Scientist: An arginine sits in a loop between a helix and a strand on our target, eukaryotic translation initiation factor 2 subunit beta from flowering plants.

The target reads: MTTPQVFRQGTKVVVFANFMEVCLEMHRQPEHVMTFLLAELRTIGSLDKQQRLVVKGRFATINFKVIFQRYMSEYFTCNVCNGTDTILSMEETQLRCEQCGSERFVAAI

The starting minibinder reads: QNVTKEELIAALKRFRFSDEIIEDAVKIYEKYKDKAEQRLSEFDKGGRGYLAAILKLYNDDDGTLIVIGASLAQ

Co-folded model of the target and the binder:
């Protein structure tokens, strides 16, 4: 799993420079991932022209790593077999595991 | 469909955003309110008892997505 690369930009924002790479590795929509992230951090953010996530506030790499672990537990990892071959349906708000066939409902964001 | 400024402020205060973040969020809201898709939602997340407010603002020509969000464990 690629580790978040986080840089400070001035005193008020941080930049999650490899945000898109992390989303691509998980096969998850950047909008979904960033919405969860910003909700957990209680702040505002946006994607810049280089598709890096700009986040208001002061946060370290560990803050992003912990929140990503929570995201994976809720929306990525199967809670039956611990497999990661999963499909997230936004329309049905369901996580389907392709390894064991289990399904579960997940919270909409 | 449209979230008012008062609704945004009330939601952010309920989720314990700092006054500084609320001020910045209001400035962004005022700049983009007529040009962006807006959604303010709250939900209770199963066994965790989550309550979240989420406002998504899609910026115009450069494709920037601005998200104002919160979550609270109960």
């Amino acid at each position: 799993m690629t580790t978040p690369q986080v840089f400070r930009q001035g005193t008020k924002v941080v930049v999650f420079a490899n945000f898109m790479e992390v989303c691509l590795e998980m096969h998850r929509q950047p909008e979904h991932v960033m919405t969860f992230l910003l909700a957990e951090l209680r702040t505002i953010g946006s994607l810049d022209k280089q598709q890096r996530l700009v986040v208001k506030g002061r946060f370290a790499t560990i803050n992003f790593k912990v929140i990503f672990q929570r995201y994976m537990s809720e929306y990525f990892t199967c809670n039956v077999c611990n497999g990661t071959d999963t499909i997230l349906s936004m329309e049905e708000t369901q996580l389907r595991c392709e390894q064991c066939g289990s399904e579960r409902f997940v919270a909409a964001i | 469909q449209n979230v008012t400024k008062e609704e945004l402020i009330a939601a952010l205060k309920r989720f314990r955003f700092s006054d500084e973040i609320i001020e910045d969020a209001v400035k962004i809201y005022e700049k983009y309110k007529d040009k962006a898709e807006q959604r303010l939602s709250e939900f209770d997340k199963g066994g965790r008892g989550y309550l979240a407010a989420i406002l998504k603002l899609y910026n115009d020509d450069d494709g920037t997505l601005i998200v104002i969000g919160a979550s609270l464990a109960q």

How do they meet?

Colleague: The binder's third strand pairs with the target strand beyond that arginine, Arg42, while its sheet covers the helix running from target Glu31 to Glu40. All structures and binding outcomes here are computed, not measured.

Scientist: What happens to binding when the binder carries Tyr50Gln?

Colleague: It is predicted to stay about level, so the start remains the running best. Tyr50, on the second strand, only grazes target Glu40, and glutamine finds no steady partner. Binder Lys45 loses its salt bridge to target Glu74, at little apparent cost.

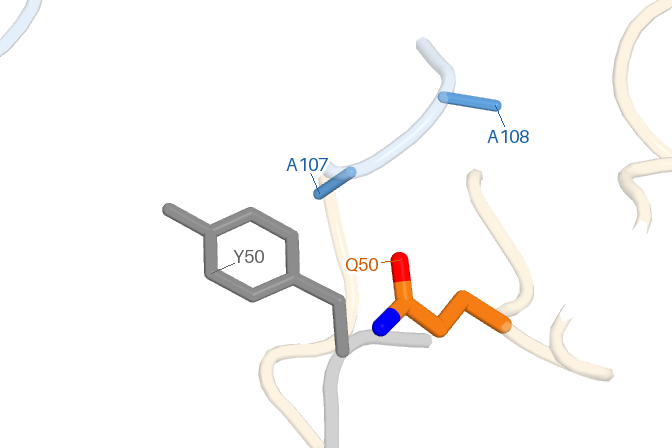
Tyr50Gln near target Ala107 and Ala108, with the old binder overlaid on the new pose, old side chain gray, new orange and target residues blue. The close-ups each come from a single predicted structure, whose polar contacts are dashed; the text goes by what most predictions agree on, which may be fewer bonds.

Scientist: Suppose we introduce Phe43Leu+Ile54Phe+Val67Arg+Ala70Glu?

Colleague: Binding is expected to weaken, and no reliable pose emerges. Binder Val67 normally rests against target Met34, Thr35 and Leu38, a largely nonpolar patch that may reject arginine's charge. But the swaps at 43 and 54 also alter contacts with target Ile109, so blame is uncertain.

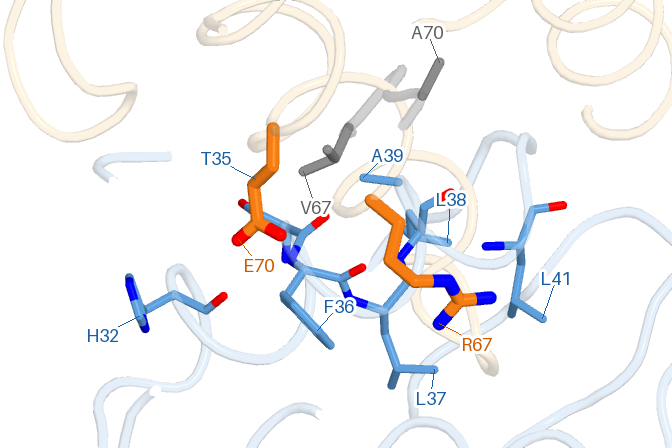
Val67Arg and Ala70Glu overlaid on the earlier pose, near target Thr35, Leu38 and Ala39.

Scientist: In the model, does Phe17Met+Ile21Phe+Ile54Val+Leu65Ile tighten or loosen the complex?

Colleague: It tightens it greatly, and this mutant becomes the running best. On the binder's second helix, position 21 moves from target Lys56 to Thr43 and Ile44, where a broad ring can plausibly bury more surface. Binder Ile28 also reaches Ile44. The other swaps shed contacts: Met17 keeps only target Arg42, Val54 only Thr35, and Ile65 only Glu31. No single swap can take the credit.

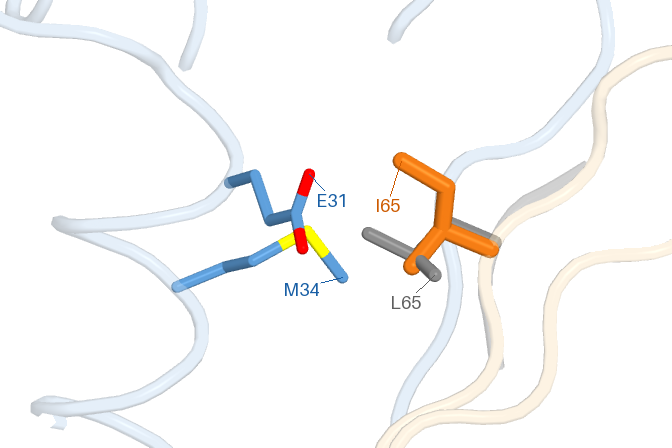
Leu65Ile beside target Glu31 and Met34.

Scientist: Does Ile68Thr+Gly69Thr reduce affinity?

Colleague: Yes, predicted affinity falls sharply. Both sit on the pairing strand. Thr68 still touches target Ile44, but offers less nonpolar surface. Gly69 makes a backbone-to-backbone hydrogen bond with target Thr43, whereas Thr69 presses against Leu38 and Ala39 and bonds to the backbones of Leu38 and Thr43. That added bulk may disturb the pairing.

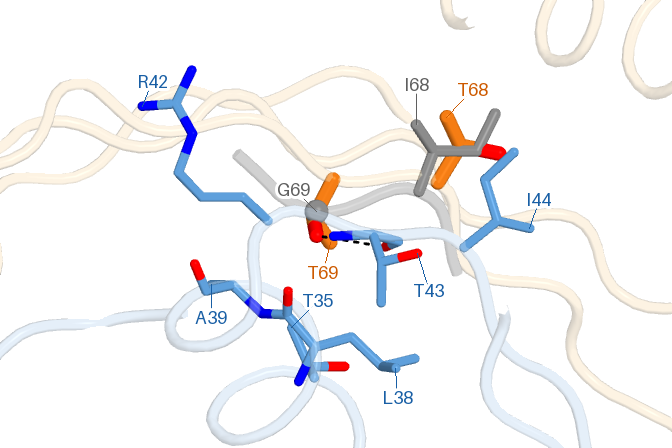
Ile68Thr and Gly69Thr near target Leu38, Ala39, Thr43 and Ile44.

Scientist: Does Phe15Gln+Gly69Met weaken or strengthen the grip?

Colleague: It weakens the modelled grip badly, leaving the placement uncertain. Binder Phe15 bonds to target Arg42 through its backbone, which glutamine could also do, though losing the ring might unsettle the first helix. Methionine may simply not fit where glycine sat.

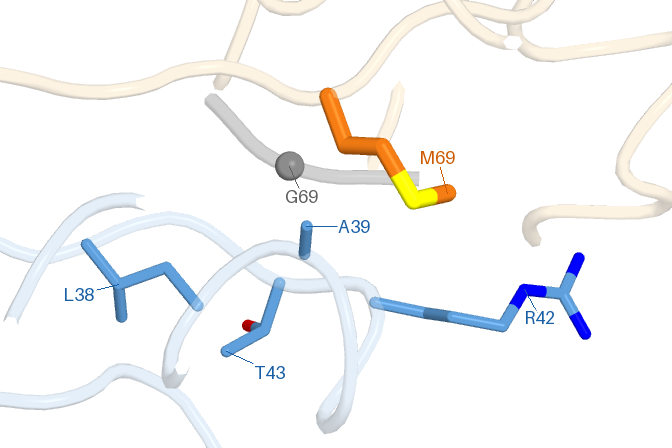
Gly69Met among target Leu38, Ala39, Arg42 and Thr43.

Scientist: What happens with Ile66Leu+Ile68Ser?

Colleague: Predicted binding deteriorates steeply, without a dependable pose. The two isoleucines lie against target Ser46 and Ile44, respectively. Their branching near the backbone suits a strand, so both swaps could weaken it, and serine offers Ile44 little cover.

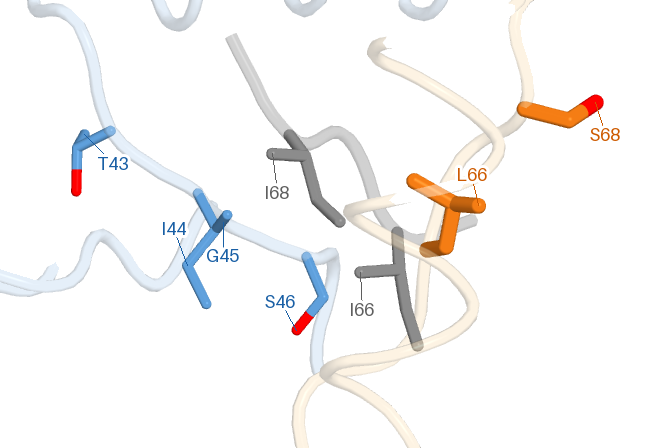
Ile66Leu and Ile68Ser along target Thr43 to Ser46.

Scientist: Suppose the binder has Asp44Met+Ala52Gly+Ile68Gln+Gly69Ala?

Colleague: It would likely bind far more weakly, as the model cannot settle on a complex. Binder Asp44 and Ala52 hardly reach the target. I suspect the polar group facing target Ile44 or the added methyl at 69, although glycine at 52 could also loosen the sheet.

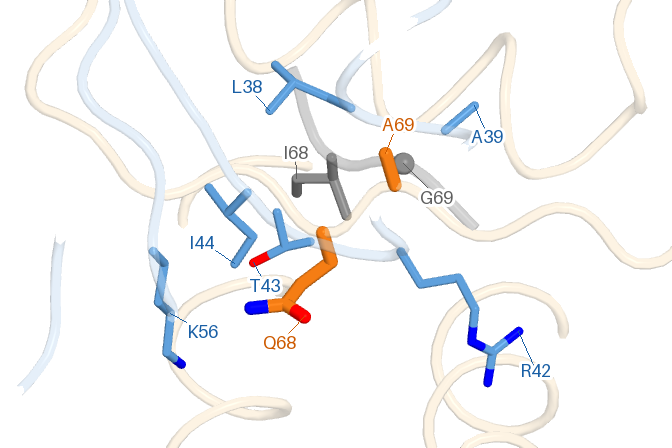
Ile68Gln and Gly69Ala overlaid on the earlier pose, near target Leu38, Thr43 and Ile44.

Scientist: Does Arg48Ala+Val67Met+Ile68Arg+Leu72Ile tighten or loosen the complex?

Colleague: It loosens the computed complex severely, with no convincing arrangement left. Alanine cannot make binder Arg48's salt bridges to target Glu40 and Glu74, though it removes a like charge near target Arg70. Longer side chains also replace those fitted against target Leu38 and Ile44. Binder Leu72 is peripheral.

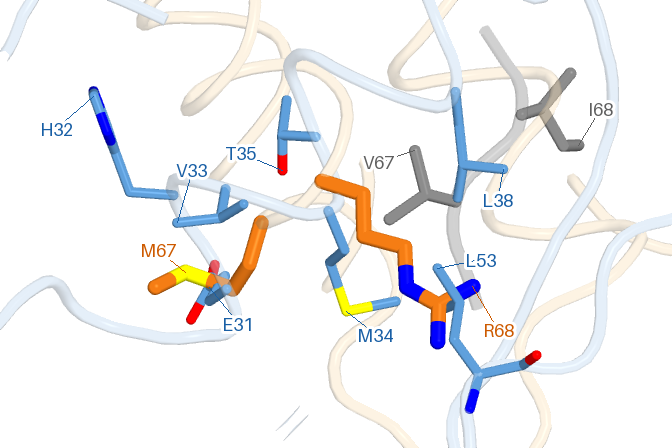
Val67Met and Ile68Arg overlaid on the earlier pose, near target Met34, Thr35 and Leu38.

Scientist: Does Ile65Phe+Ile66Pro reduce affinity?

Colleague: Yes, by a wide margin in the prediction, and the pose becomes unreliable. These residues touch target Glu31 and Ser46, respectively. Proline lacks a backbone hydrogen-bond donor and may distort the pairing strand, while phenylalanine could crowd the target helix.

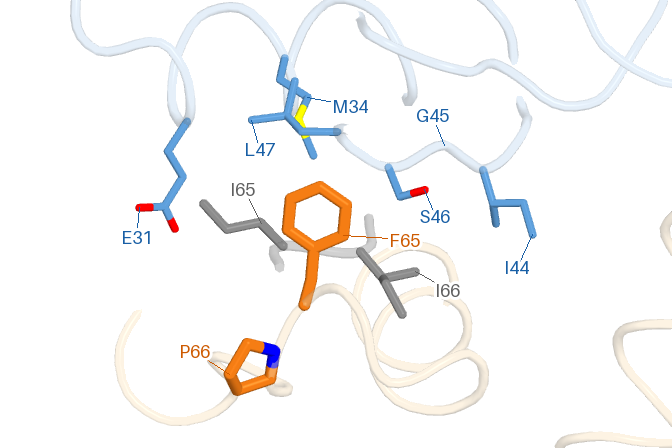
Ile65Phe and Ile66Pro near target Glu31, Met34 and Ser46.

Scientist: Does Phe21Met+Phe43Tyr weaken or strengthen the grip?

Colleague: It strengthens the predicted grip, giving a new running best. Met21 keeps target Thr43 and Ile44 and adds Lys56. On the first strand, Tyr43 keeps target Ile109 and adds Ala108. Binder Phe15 and Arg16 lose their backbone bonds to target Arg42, however, and this pair alone cannot show which swap helps.

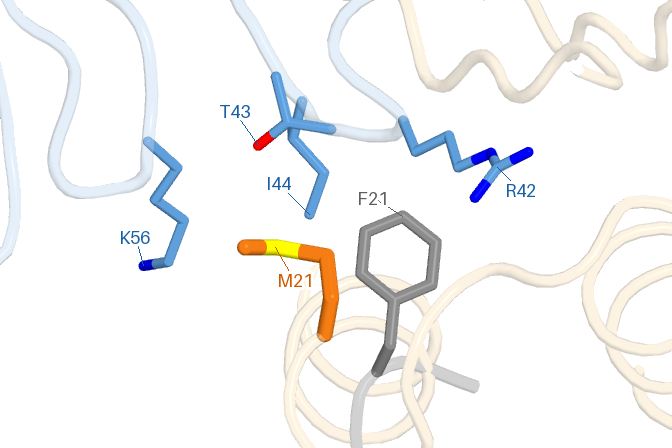
Phe21Met beside target Arg42, Thr43, Ile44 and Lys56.

Scientist: What happens with Asp24Ser?

Colleague: Modelled binding stays about level, and the swap is not kept. Either side chain on this binder helix touches target Lys56, so the negative charge seems dispensable here.

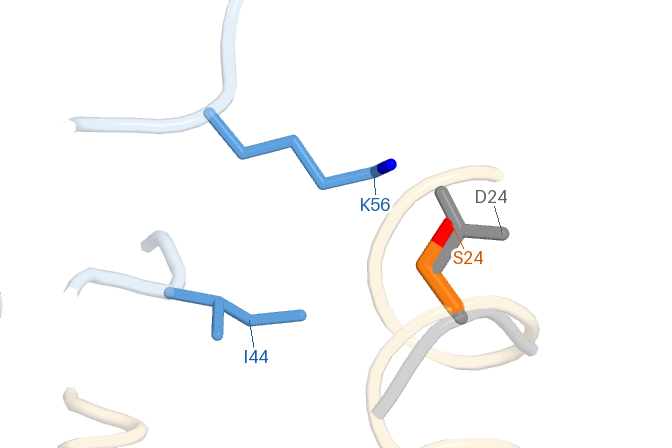
Asp24Ser near target Ile44 and Lys56.

Scientist: Suppose we introduce Asp62Val+Ala70Phe?

Colleague: Binding is expected to weaken drastically, with no trustworthy pose. Binder Asp62, in a loop, has no steady target contact, but Ala70 sits against target Arg42. A ring may be too large there, or valine may upset the loop.

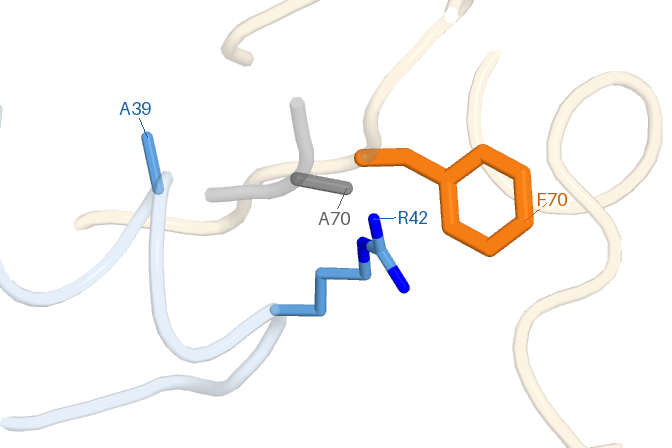
Ala70Phe beside target Ala39 and Arg42.

Scientist: Does Met21Phe tighten or loosen the complex?

Colleague: It tightens the modelled complex greatly and becomes the running best. The ring gives up target Lys56 and keeps Thr43 and Ile44, perhaps seating more firmly than flexible methionine. Binder Phe15 regains its bond to target Arg42, and binder Arg39 gains a salt bridge to target Glu31 and a hydrogen bond to Ile109's backbone. Only Tyr43 separates this design from the earlier running best with Phe21, so that tyrosine is also favored, though its contacts don't explain why.

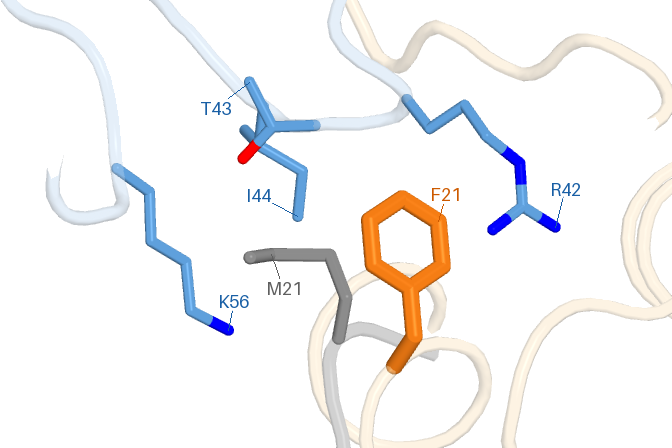
Met21Phe beside target Arg42, Thr43, Ile44 and Lys56.

Scientist: Does Phe21Ile+Tyr50Ala reduce affinity?

Colleague: Yes, computed affinity drops steeply. Ile21 touches target Thr43, Ile44 and Lys56, but may cover them less well than a ring. In the running best, Tyr50 lies against target Ala39 and hydrogen-bonds to Glu40, and alanine loses both contacts. Binder Arg39 loses its links too.

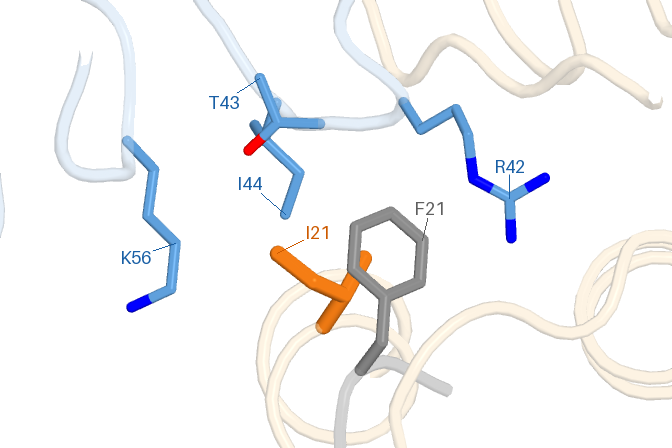
Phe21Ile beside target Arg42, Thr43, Ile44 and Lys56.

Scientist: Does Tyr43Phe+Ile68Leu weaken or strengthen the grip?

Colleague: It weakens the predicted grip considerably. The contacts don't explain this: Phe43 adds target Ala107 and Ala108 to Ile109, and Leu68 still meets Ile44. The loss agrees with the preference for Tyr43, and leucine's shape may contribute.

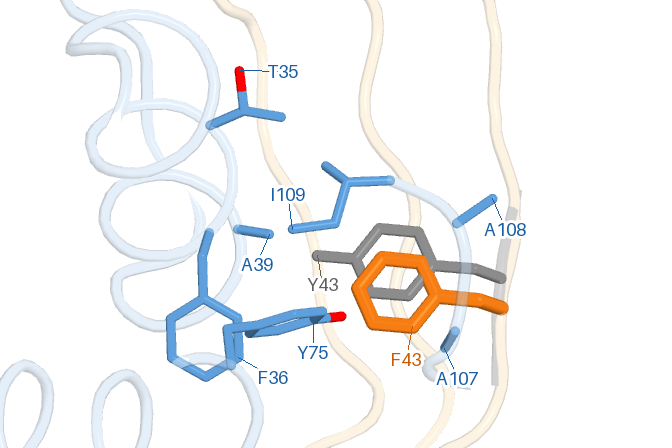
Tyr43Phe near target Ala107, Ala108 and Ile109.

Scientist: What happens with Tyr43Phe+Val54Pro?

Colleague: Predicted binding deteriorates heavily. Phe43 keeps target Ile109, while position 54 shifts from target Glu31 to Thr35. Binder Arg39 and Arg48 lose their salt bridges to target Glu31 and Glu40. Proline may warp the second strand, compounding the loss of tyrosine.

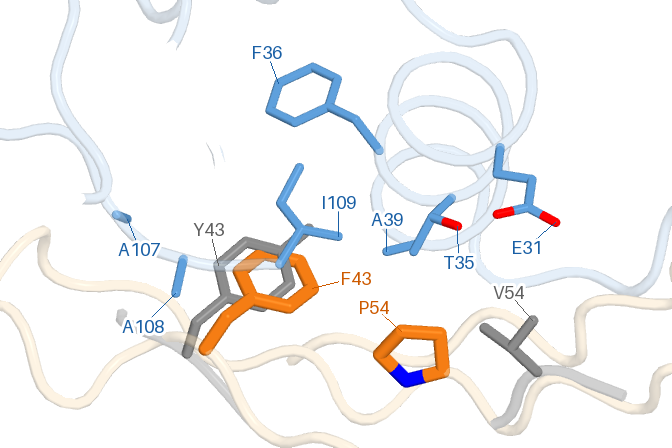
Tyr43Phe and Val54Pro near target Glu31, Thr35 and Ile109.

Scientist: Suppose the binder carries Ala25Phe+Ser41Met?

Colleague: It would likely bind much more weakly, and the model finds no clear placement. These small binder residues only brush target Ile44 and Ile109, respectively. Larger ones may crowd the interface or the binder's own fold.

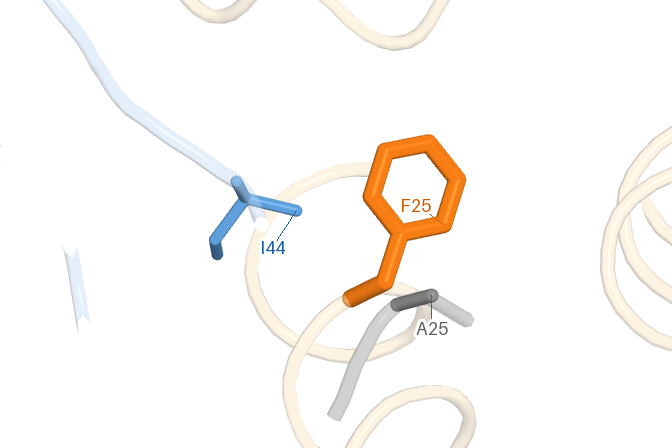
Ala25Phe beside target Ile44.

Scientist: Which design is best overall?

Colleague: The one carrying Phe17Met+Ile21Phe+Phe43Tyr+Ile54Val+Leu65Ile. It is predicted to bind far better than the start, with a confidently modelled interface.

Its sequence is: QNVTKEELIAALKRFRMSDEFIEDAVKIYEKYKDKAEQRLSEYDKGGRGYLAAVLKLYNDDDGTIIVIGASLAQ

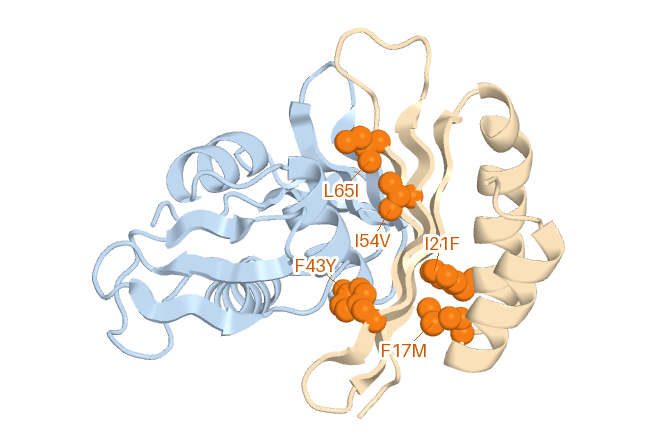
The final complex, with the target pale blue, the binder pale orange and side chains that differ from the start as orange spheres.

Scientist: So what does this target want from a binder?

Colleague: The predictions favor a strand that pairs with target Thr43, Gly45 and Leu47 through binder Gly69, Val67 and Ile65. Compact nonpolar side chains at 65 and 67 face the target helix, while Ile68 and Ile28 cover target Ile44. The clearest preferences are phenylalanine at binder position 21, over target Thr43 and Ile44, and tyrosine at 43, against target Ile109. Around these, binder Arg39 and Lys56 pair with target Glu31, and binder Arg48 and Tyr50 engage Glu40.

The models argue against proline in the strands, replacing Ile68, and extra bulk at 69 or 70, although those warnings all come from mutants with several swaps.